# Designing a minibinder against a Hymenobacter carrier domain-containing protein

Our target is a carrier domain-containing protein from Hymenobacter, possibly just one domain of it.

Target sequence: MLPIQQQVYSYLPIRSTFTTKLASSSRFSEDLGMDQTDFFELVIRLENLYHVRIPDIELEQVRTADQLISCLNDQVVGQRWGCSLLMA

Starting binder sequence: SESLRAKAERAFSFMFSLEAAGFSYDEIIRRLEEQIDQVTDPEDKPFLRHMVNIMKEKRAAAQ

Backbone model:
Amino acid sequence: MLPIQQQVYSYLPIRSTFTTKLASSSRFSEDLGMDQTDFFELVIRLENLYHVRIPDIELEQVRTADQLISCLNDQVVGQRWGCSLLMA
Amino acid sequence: SESLRAKAERAFSFMFSLEAAGFSYDEIIRRLEEQIDQVTDPEDKPFLRHMVNIMKEKRAAAQ
């Protein structure tokens, strides 16, 4: 399985980019030209791949690939640590 | 009451179920277009049209 960062980059529509450096900090809508349908397709594919669900409140904050990667990392890590962290 | 995210999830789930059942791209497109005509909520239509475009692209690529 690819690292989460590489996996997210593989789904991005990097047609008009001059370099890959723009993808991580670029905003999905304003810089990458992704509409709401494109964004939800990206999110749903990633959620299915990693068997996680990003909470709506967190997803509403996501504007860039870096932010999405951070949310995915938190969900994947949280699932593992949620089982080993006790409720104390 | 139903969020745009939930509507997207429903549309993608429908498309994925048709692919898993082994329907051809032509049949999936036909069923998606029927679904577009049947839905009453205009917010459902863009997600279904997006699915149709995905299937048309896959069909063209598969030749």

Every structure and outcome here is a computed prediction, and none has been tested by experiment.

## Design 1: R5K/E9M

We begin on binder helix 1 with R5K/E9M. R5 lies against target F40, R53 and L59, forms salt bridges with E47 and D56, and hydrogen-bonds to the backbone of target I54. Binder E9 touches target I44 and pairs with R53, close to the like-charged E47.

Predicted affinity decreases sharply, so the starting binder remains our baseline. The variant cannot be placed reliably. Lysine keeps the charge but may miss arginine's hydrogen bonds, although E9M could also be responsible.

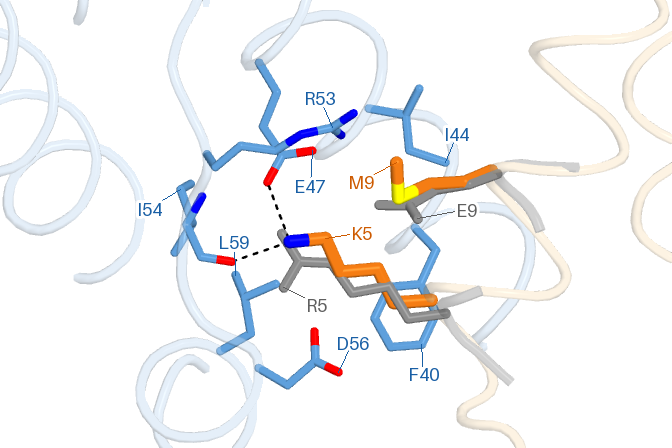
R5K/E9M near target F40, E47, R53 and D56, with old side chains gray, new ones orange and target residues blue. In every panel, a dashed line is a polar contact in that particular model; the text counts only contacts that most of the models share.

## Design 2: R5E

Now take R5E alone, reversing the charge that pairs with target E47 and D56.

This is a far poorer predicted binder, with no dependable binding geometry. Glutamate probably trades those salt bridges for repulsion.

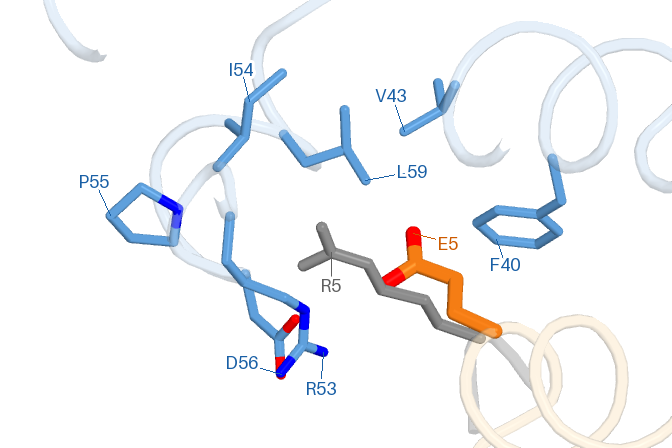
R5E overlaid on the baseline pose, near target F40, R53, D56 and L59.

## Design 3: R5E/I54M

Here the same reversal comes with I54M on helix 3, where the binder's I54 only grazes target E41 and R45.

The pair is predicted to impair binding severely, and the arrangement is uncertain. Methionine at this peripheral site evidently cannot make up for R5E.

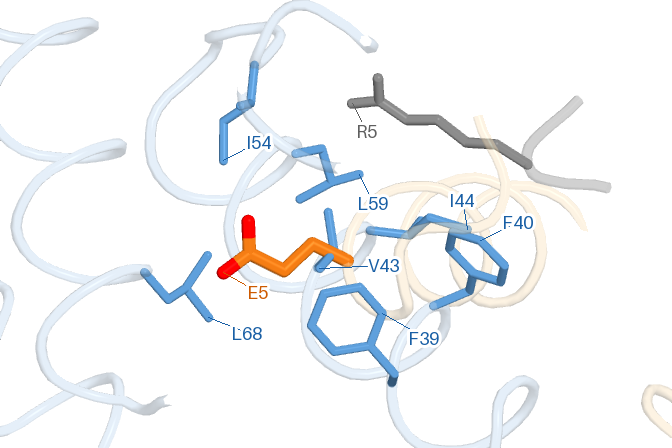
R5E overlaid on the baseline pose, near target F40, I44, I54 and L59.

## Design 4: A8R/F47L

Next is A8R/F47L. Binder A8, on helix 1, touches target F40, while F47, on helix 3, meets target T37 and F40.

These substitutions are expected to reduce affinity greatly, and no reliable complex emerges. Arginine may crowd F40, or leucine may cover it less well than an aromatic ring; we cannot separate the effects.

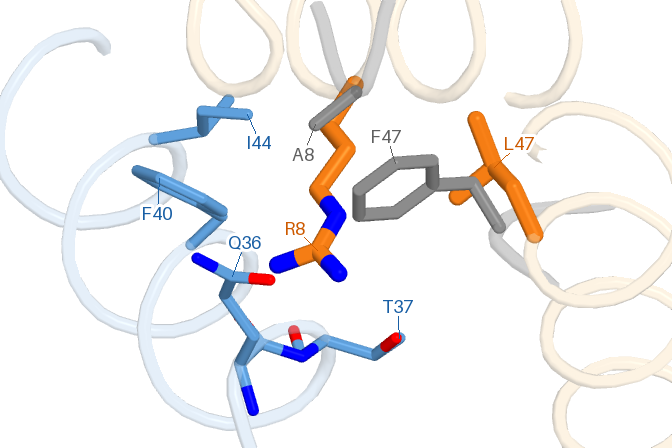
A8R/F47L overlaid on the baseline pose, near target Q36, T37, F40 and I44.

## Design 5: R5V

R5V puts a small hydrophobic residue where arginine reaches target F40, L59, E47 and D56.

Predicted affinity decreases steeply, leaving the binder's position unresolved. Valine brings no negative charge, so simply losing arginine's reach and polar contacts appears to be costly.

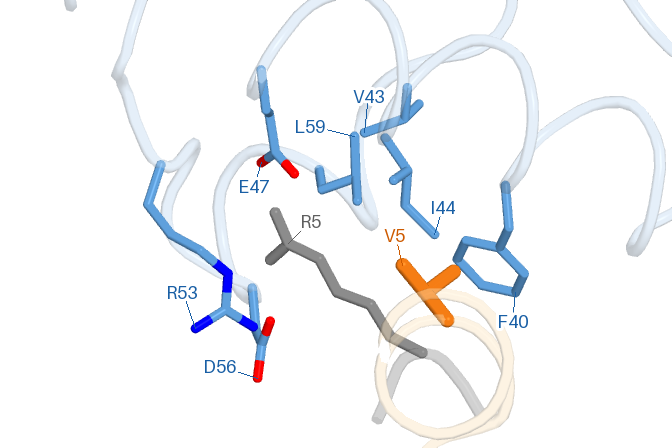
R5V overlaid on the baseline pose, near target F40, E47, D56 and L59.

## Design 6: F12M/H50K

Consider F12M/H50K. On binder helix 1, F12 rests against target E41 and I44. On helix 3, H50 touches target T37 and hydrogen-bonds to E41.

The pair is predicted to improve binding and becomes the baseline. M12 keeps phenylalanine's partners and adds target R45. K50 still touches T37 and forms salt bridges with target D38 and E41. Elsewhere, binder R5 loses contact with target L59, and binder A8 with target F40. A positive charge facing this acidic patch is a plausible explanation, though neither substitution is tested alone.

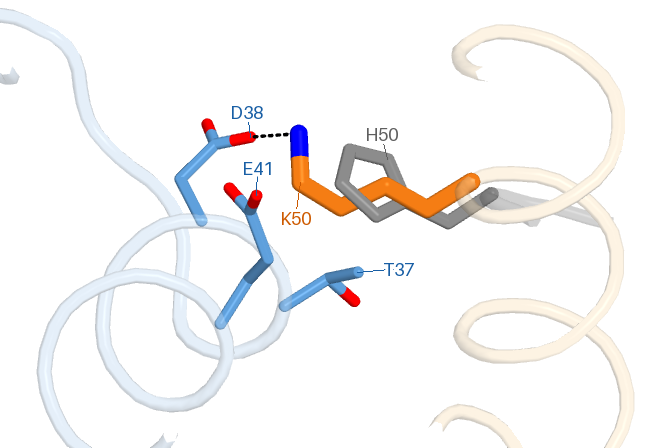
H50K beside target T37, D38 and E41.

## Design 7: M12Y

M12Y replaces the methionine now lying against target E41, I44 and R45.

Predicted affinity increases, and we carry Y12 forward. It contacts target I44, R45 and N48. Binder L4 gains target Q36, R5 and A8 regain their lost contacts, and binder I54 loses target E41. Tyrosine probably suits this mixed surface, offering a ring for I44 and a hydroxyl for its polar neighbours.

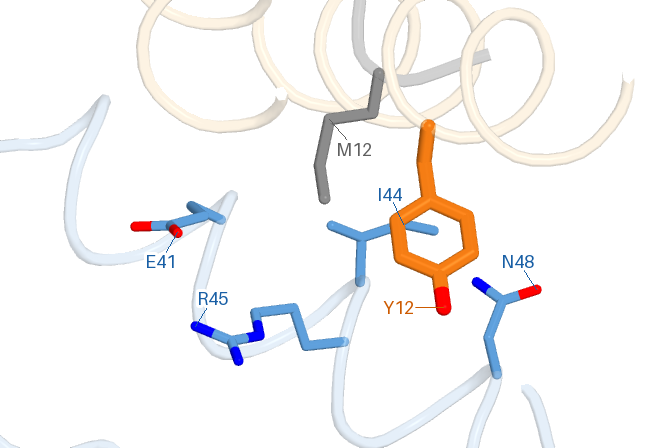
M12Y beside target E41, I44, R45 and N48.

## Design 8: A8G/R49Q

A8G/R49Q removes the binder methyl group touching target F40 and changes a helix 3 arginine that has no persistent target contact.

The result is a better predicted binder and our new baseline. G8 merely brushes target I44, Q49 stays off the interface, and binder R5 stops packing against target R53. These contacts do not explain the gain.

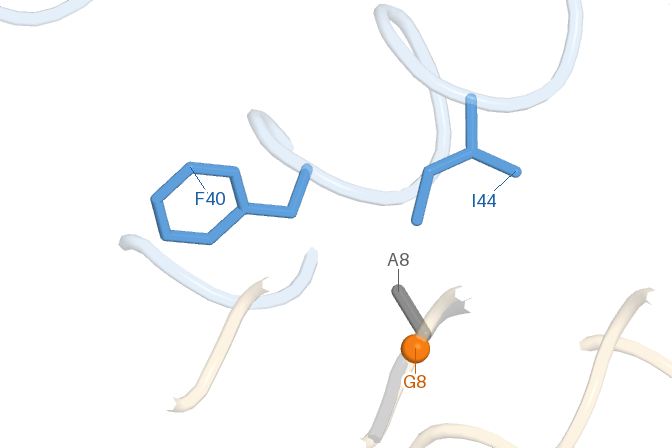
A8G beside target F40 and I44.

## Design 9: L4K/R5N

L4K/R5N changes neighbours on binder helix 1. L4 sits against target Q36 and F40, and R5 still bridges to target E47 and D56.

Together they are predicted to diminish binding greatly, with no trustworthy placement. Asparagine is probably too short to stand in for arginine, and lysine may suit F40 less well than leucine does.

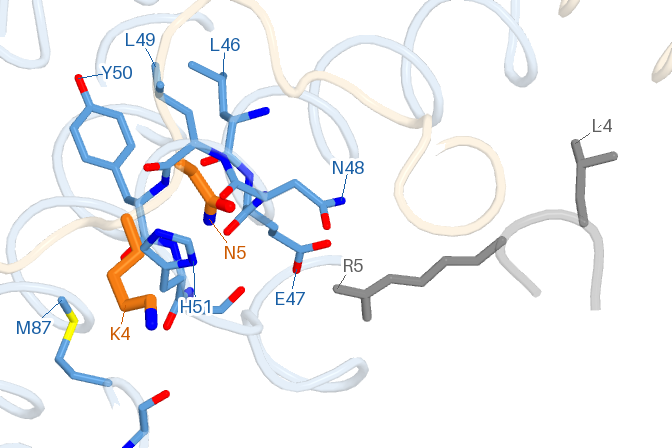
L4K/R5N overlaid on the baseline pose, with target E47, N48, Y50 and H51.

## Design 10: F23Y/E43D

With F23Y/E43D we move to a binder loop and helix 3. Neither original residue makes lasting contact with the target.

Predicted affinity is essentially unchanged, so we keep the baseline. Y23 and D43 also stay clear of the target, which likely explains why these conservative substitutions matter little.

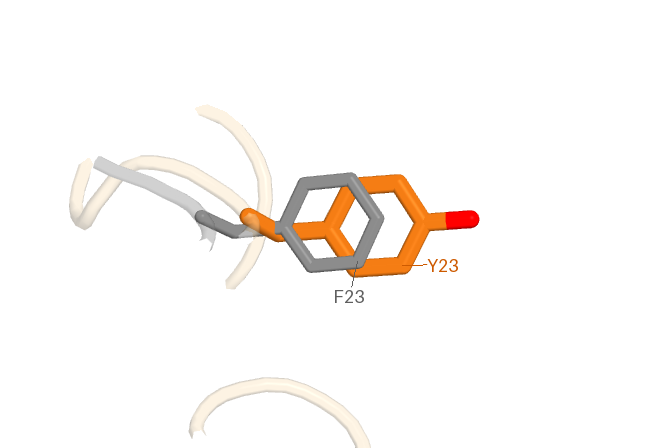
F23Y, with no target residue near enough to draw.

## Design 11: R5L/F47H

R5L/F47H alters binder residues that share target F40. R5 also supplies its salt bridges, and F47 also touches target T37.

We get a much poorer predicted binder, without a settled pose. Leucine cannot form salt bridges, and the more polar histidine may be a worse partner for F40.

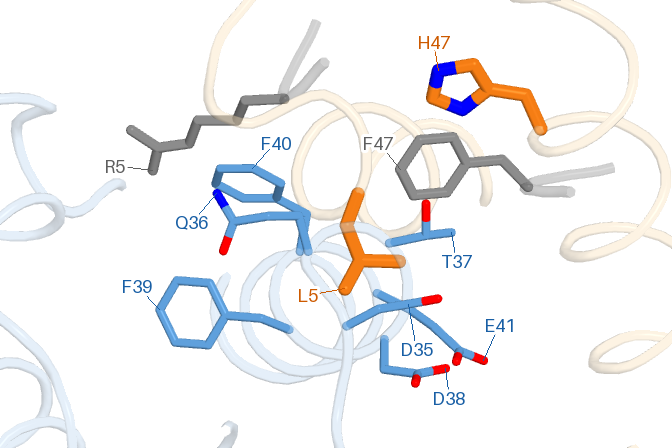
R5L/F47H overlaid on the baseline pose, near target Q36, T37, F40 and E41.

## Design 12: L4Y/K50W

L4Y/K50W introduces aromatic rings where binder L4 meets target Q36 and F40, and where K50 pairs with target D38 and E41.

This is expected to reduce affinity substantially, and the new contacts cannot be read reliably. Tryptophan removes the charge facing the acidic patch, and either ring may be too bulky.

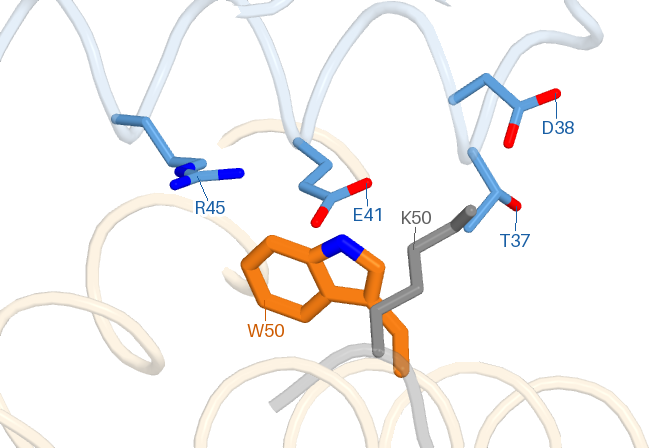
K50W overlaid on the baseline pose, near target T37, D38, E41 and R45.

## Design 13: R5E/K50L

In R5E/K50L, we replace the arginine paired with target E47 and D56 and the lysine paired with target D38 and E41.

Predicted affinity decreases drastically, and no convincing complex forms. R5E is already damaging alone in design 2, so we learn little about K50L.

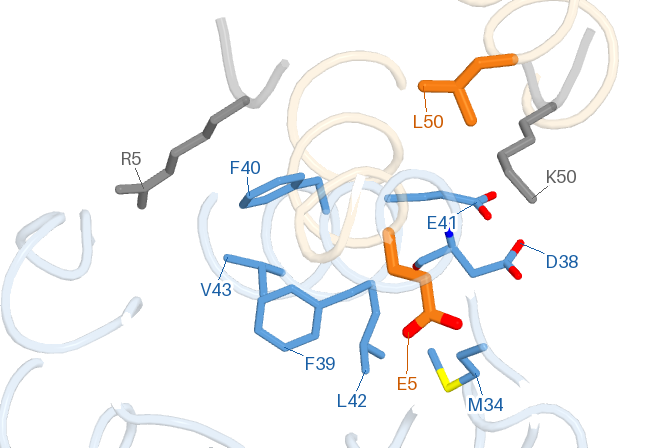
R5E/K50L overlaid on the baseline pose, near target D38, F40 and E41.

## Design 14: L4V/R5I

L4V/R5I places beta-branched residues at binder positions that both touch target F40, including the salt-bridging arginine.

The combination is predicted to impair binding heavily, leaving the pose uncertain. Losing arginine is the likeliest cause, though beta-branching may also weaken helix 1.

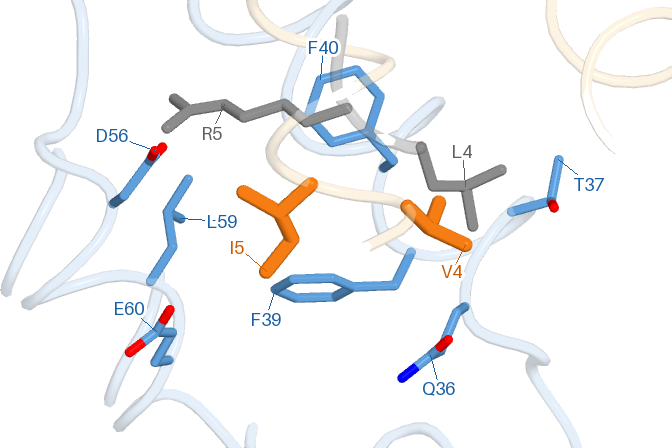
L4V/R5I near target Q36, F40, D56 and L59.

## Design 15: L4Y/G8A

L4Y/G8A enlarges binder L4, which contacts target Q36 and F40, and G8, which skims target I44.

Predicted affinity decreases by a wide margin. Yet Y4 keeps leucine's partners, A8 touches target F40, and binder R5 regains packing against target R53, so the contacts offer no clear explanation. Since earlier baselines tolerate A8 and design 12 also carries Y4, tyrosine is a suspect, but it is never isolated.

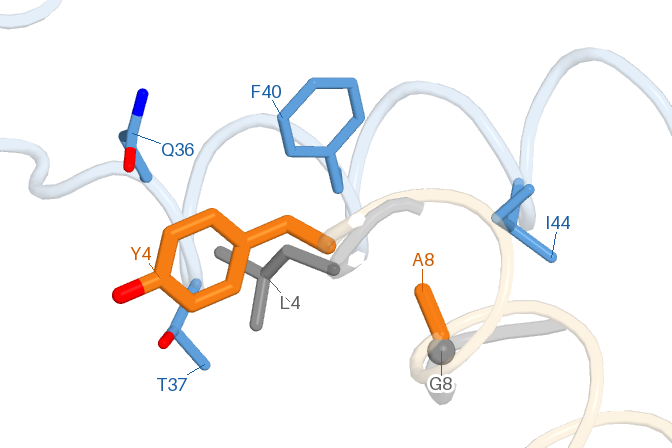
L4Y/G8A beside target Q36, T37, F40 and I44.

## Design 16: D37E/P46I

Now look at D37E/P46I. Binder D37, on helix 2, has no regular target contact, while P46, on helix 3, only just reaches target T37.

The pair is predicted to boost binding and becomes the baseline. I46 settles against target T37, as does binder L4, while E37 stays out of contact. Isoleucine may cover threonine's methyl group better, and removing proline may steady the helix, though D37E could contribute.

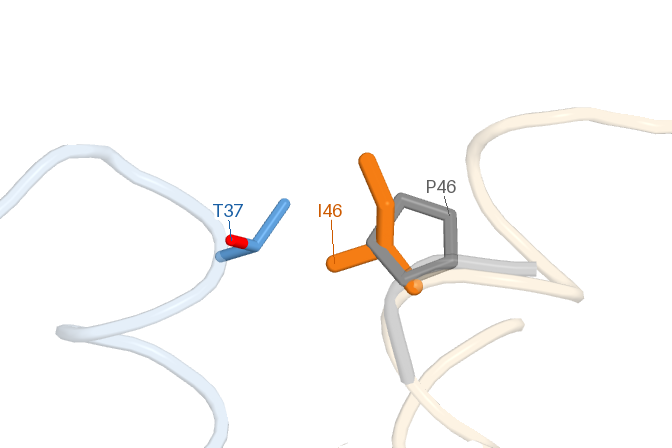
P46I beside target T37.

## Design 17: R5D/I46T

R5D/I46T changes the binder arginine facing target E47 and D56, along with the isoleucine on target T37.

This is a far poorer predicted binder, with no reliable placement, and the baseline stands. Aspartate probably repels the target's acidic residues; threonine's share is unknown.

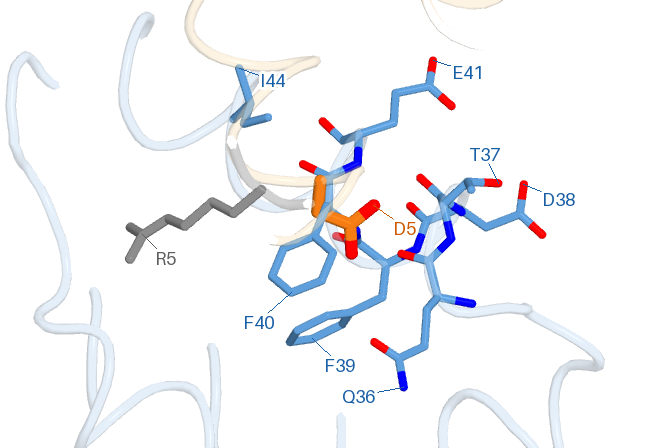
R5D overlaid on the baseline pose, with target T37, D38, F40 and E41.

## What this target wants from a binder

The best overall is design 16, carrying A8G/F12Y/D37E/P46I/R49Q/H50K. It is a far better predicted binder than the start, and its interface is modelled with confidence.

Final binder sequence: SESLRAKGERAYSFMFSLEAAGFSYDEIIRRLEEQIEQVTDPEDKIFLQKMVNIMKEKRAAAQ

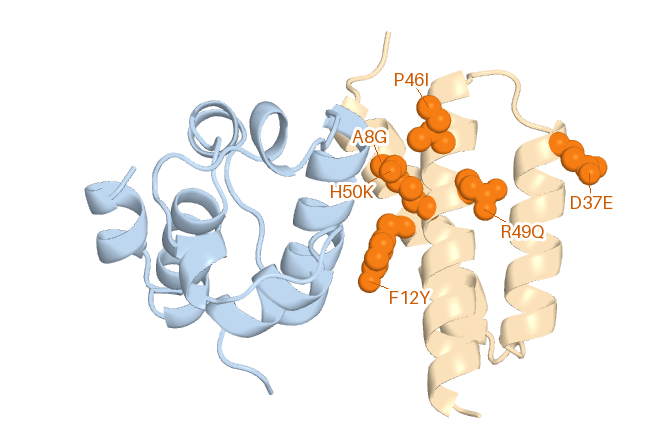
The final complex, with the target pale blue, the binder pale orange and side chains that differ from the start as orange spheres.

Above all, the predictions favor arginine at binder position 5, where it can lie along target F40 and L59 while reaching E47, D56 and the I54 backbone. Every design replacing it fares much worse, though only glutamate and valine are tested alone.

Elsewhere on binder helix 1, they favor tyrosine at 12, against target I44, R45 and N48. The best design also keeps leucine at 4 against target Q36, T37 and F40, a small residue at 8, and glutamate at 9 opposite target R53.

On binder helix 3, the favored combination is hydrophobic I46 on target T37, aromatic F47 across T37 and F40, and positive K50 beside target D38 and E41. Binder I54 and E57 meet target R45 through packing and a salt bridge, respectively.

The predictions argue most clearly against acidic or short side chains at binder position 5. More tentatively, because these substitutions come in pairs, they discourage tyrosine at 4, arginine at 8, and giving up F47 or the charge at 50.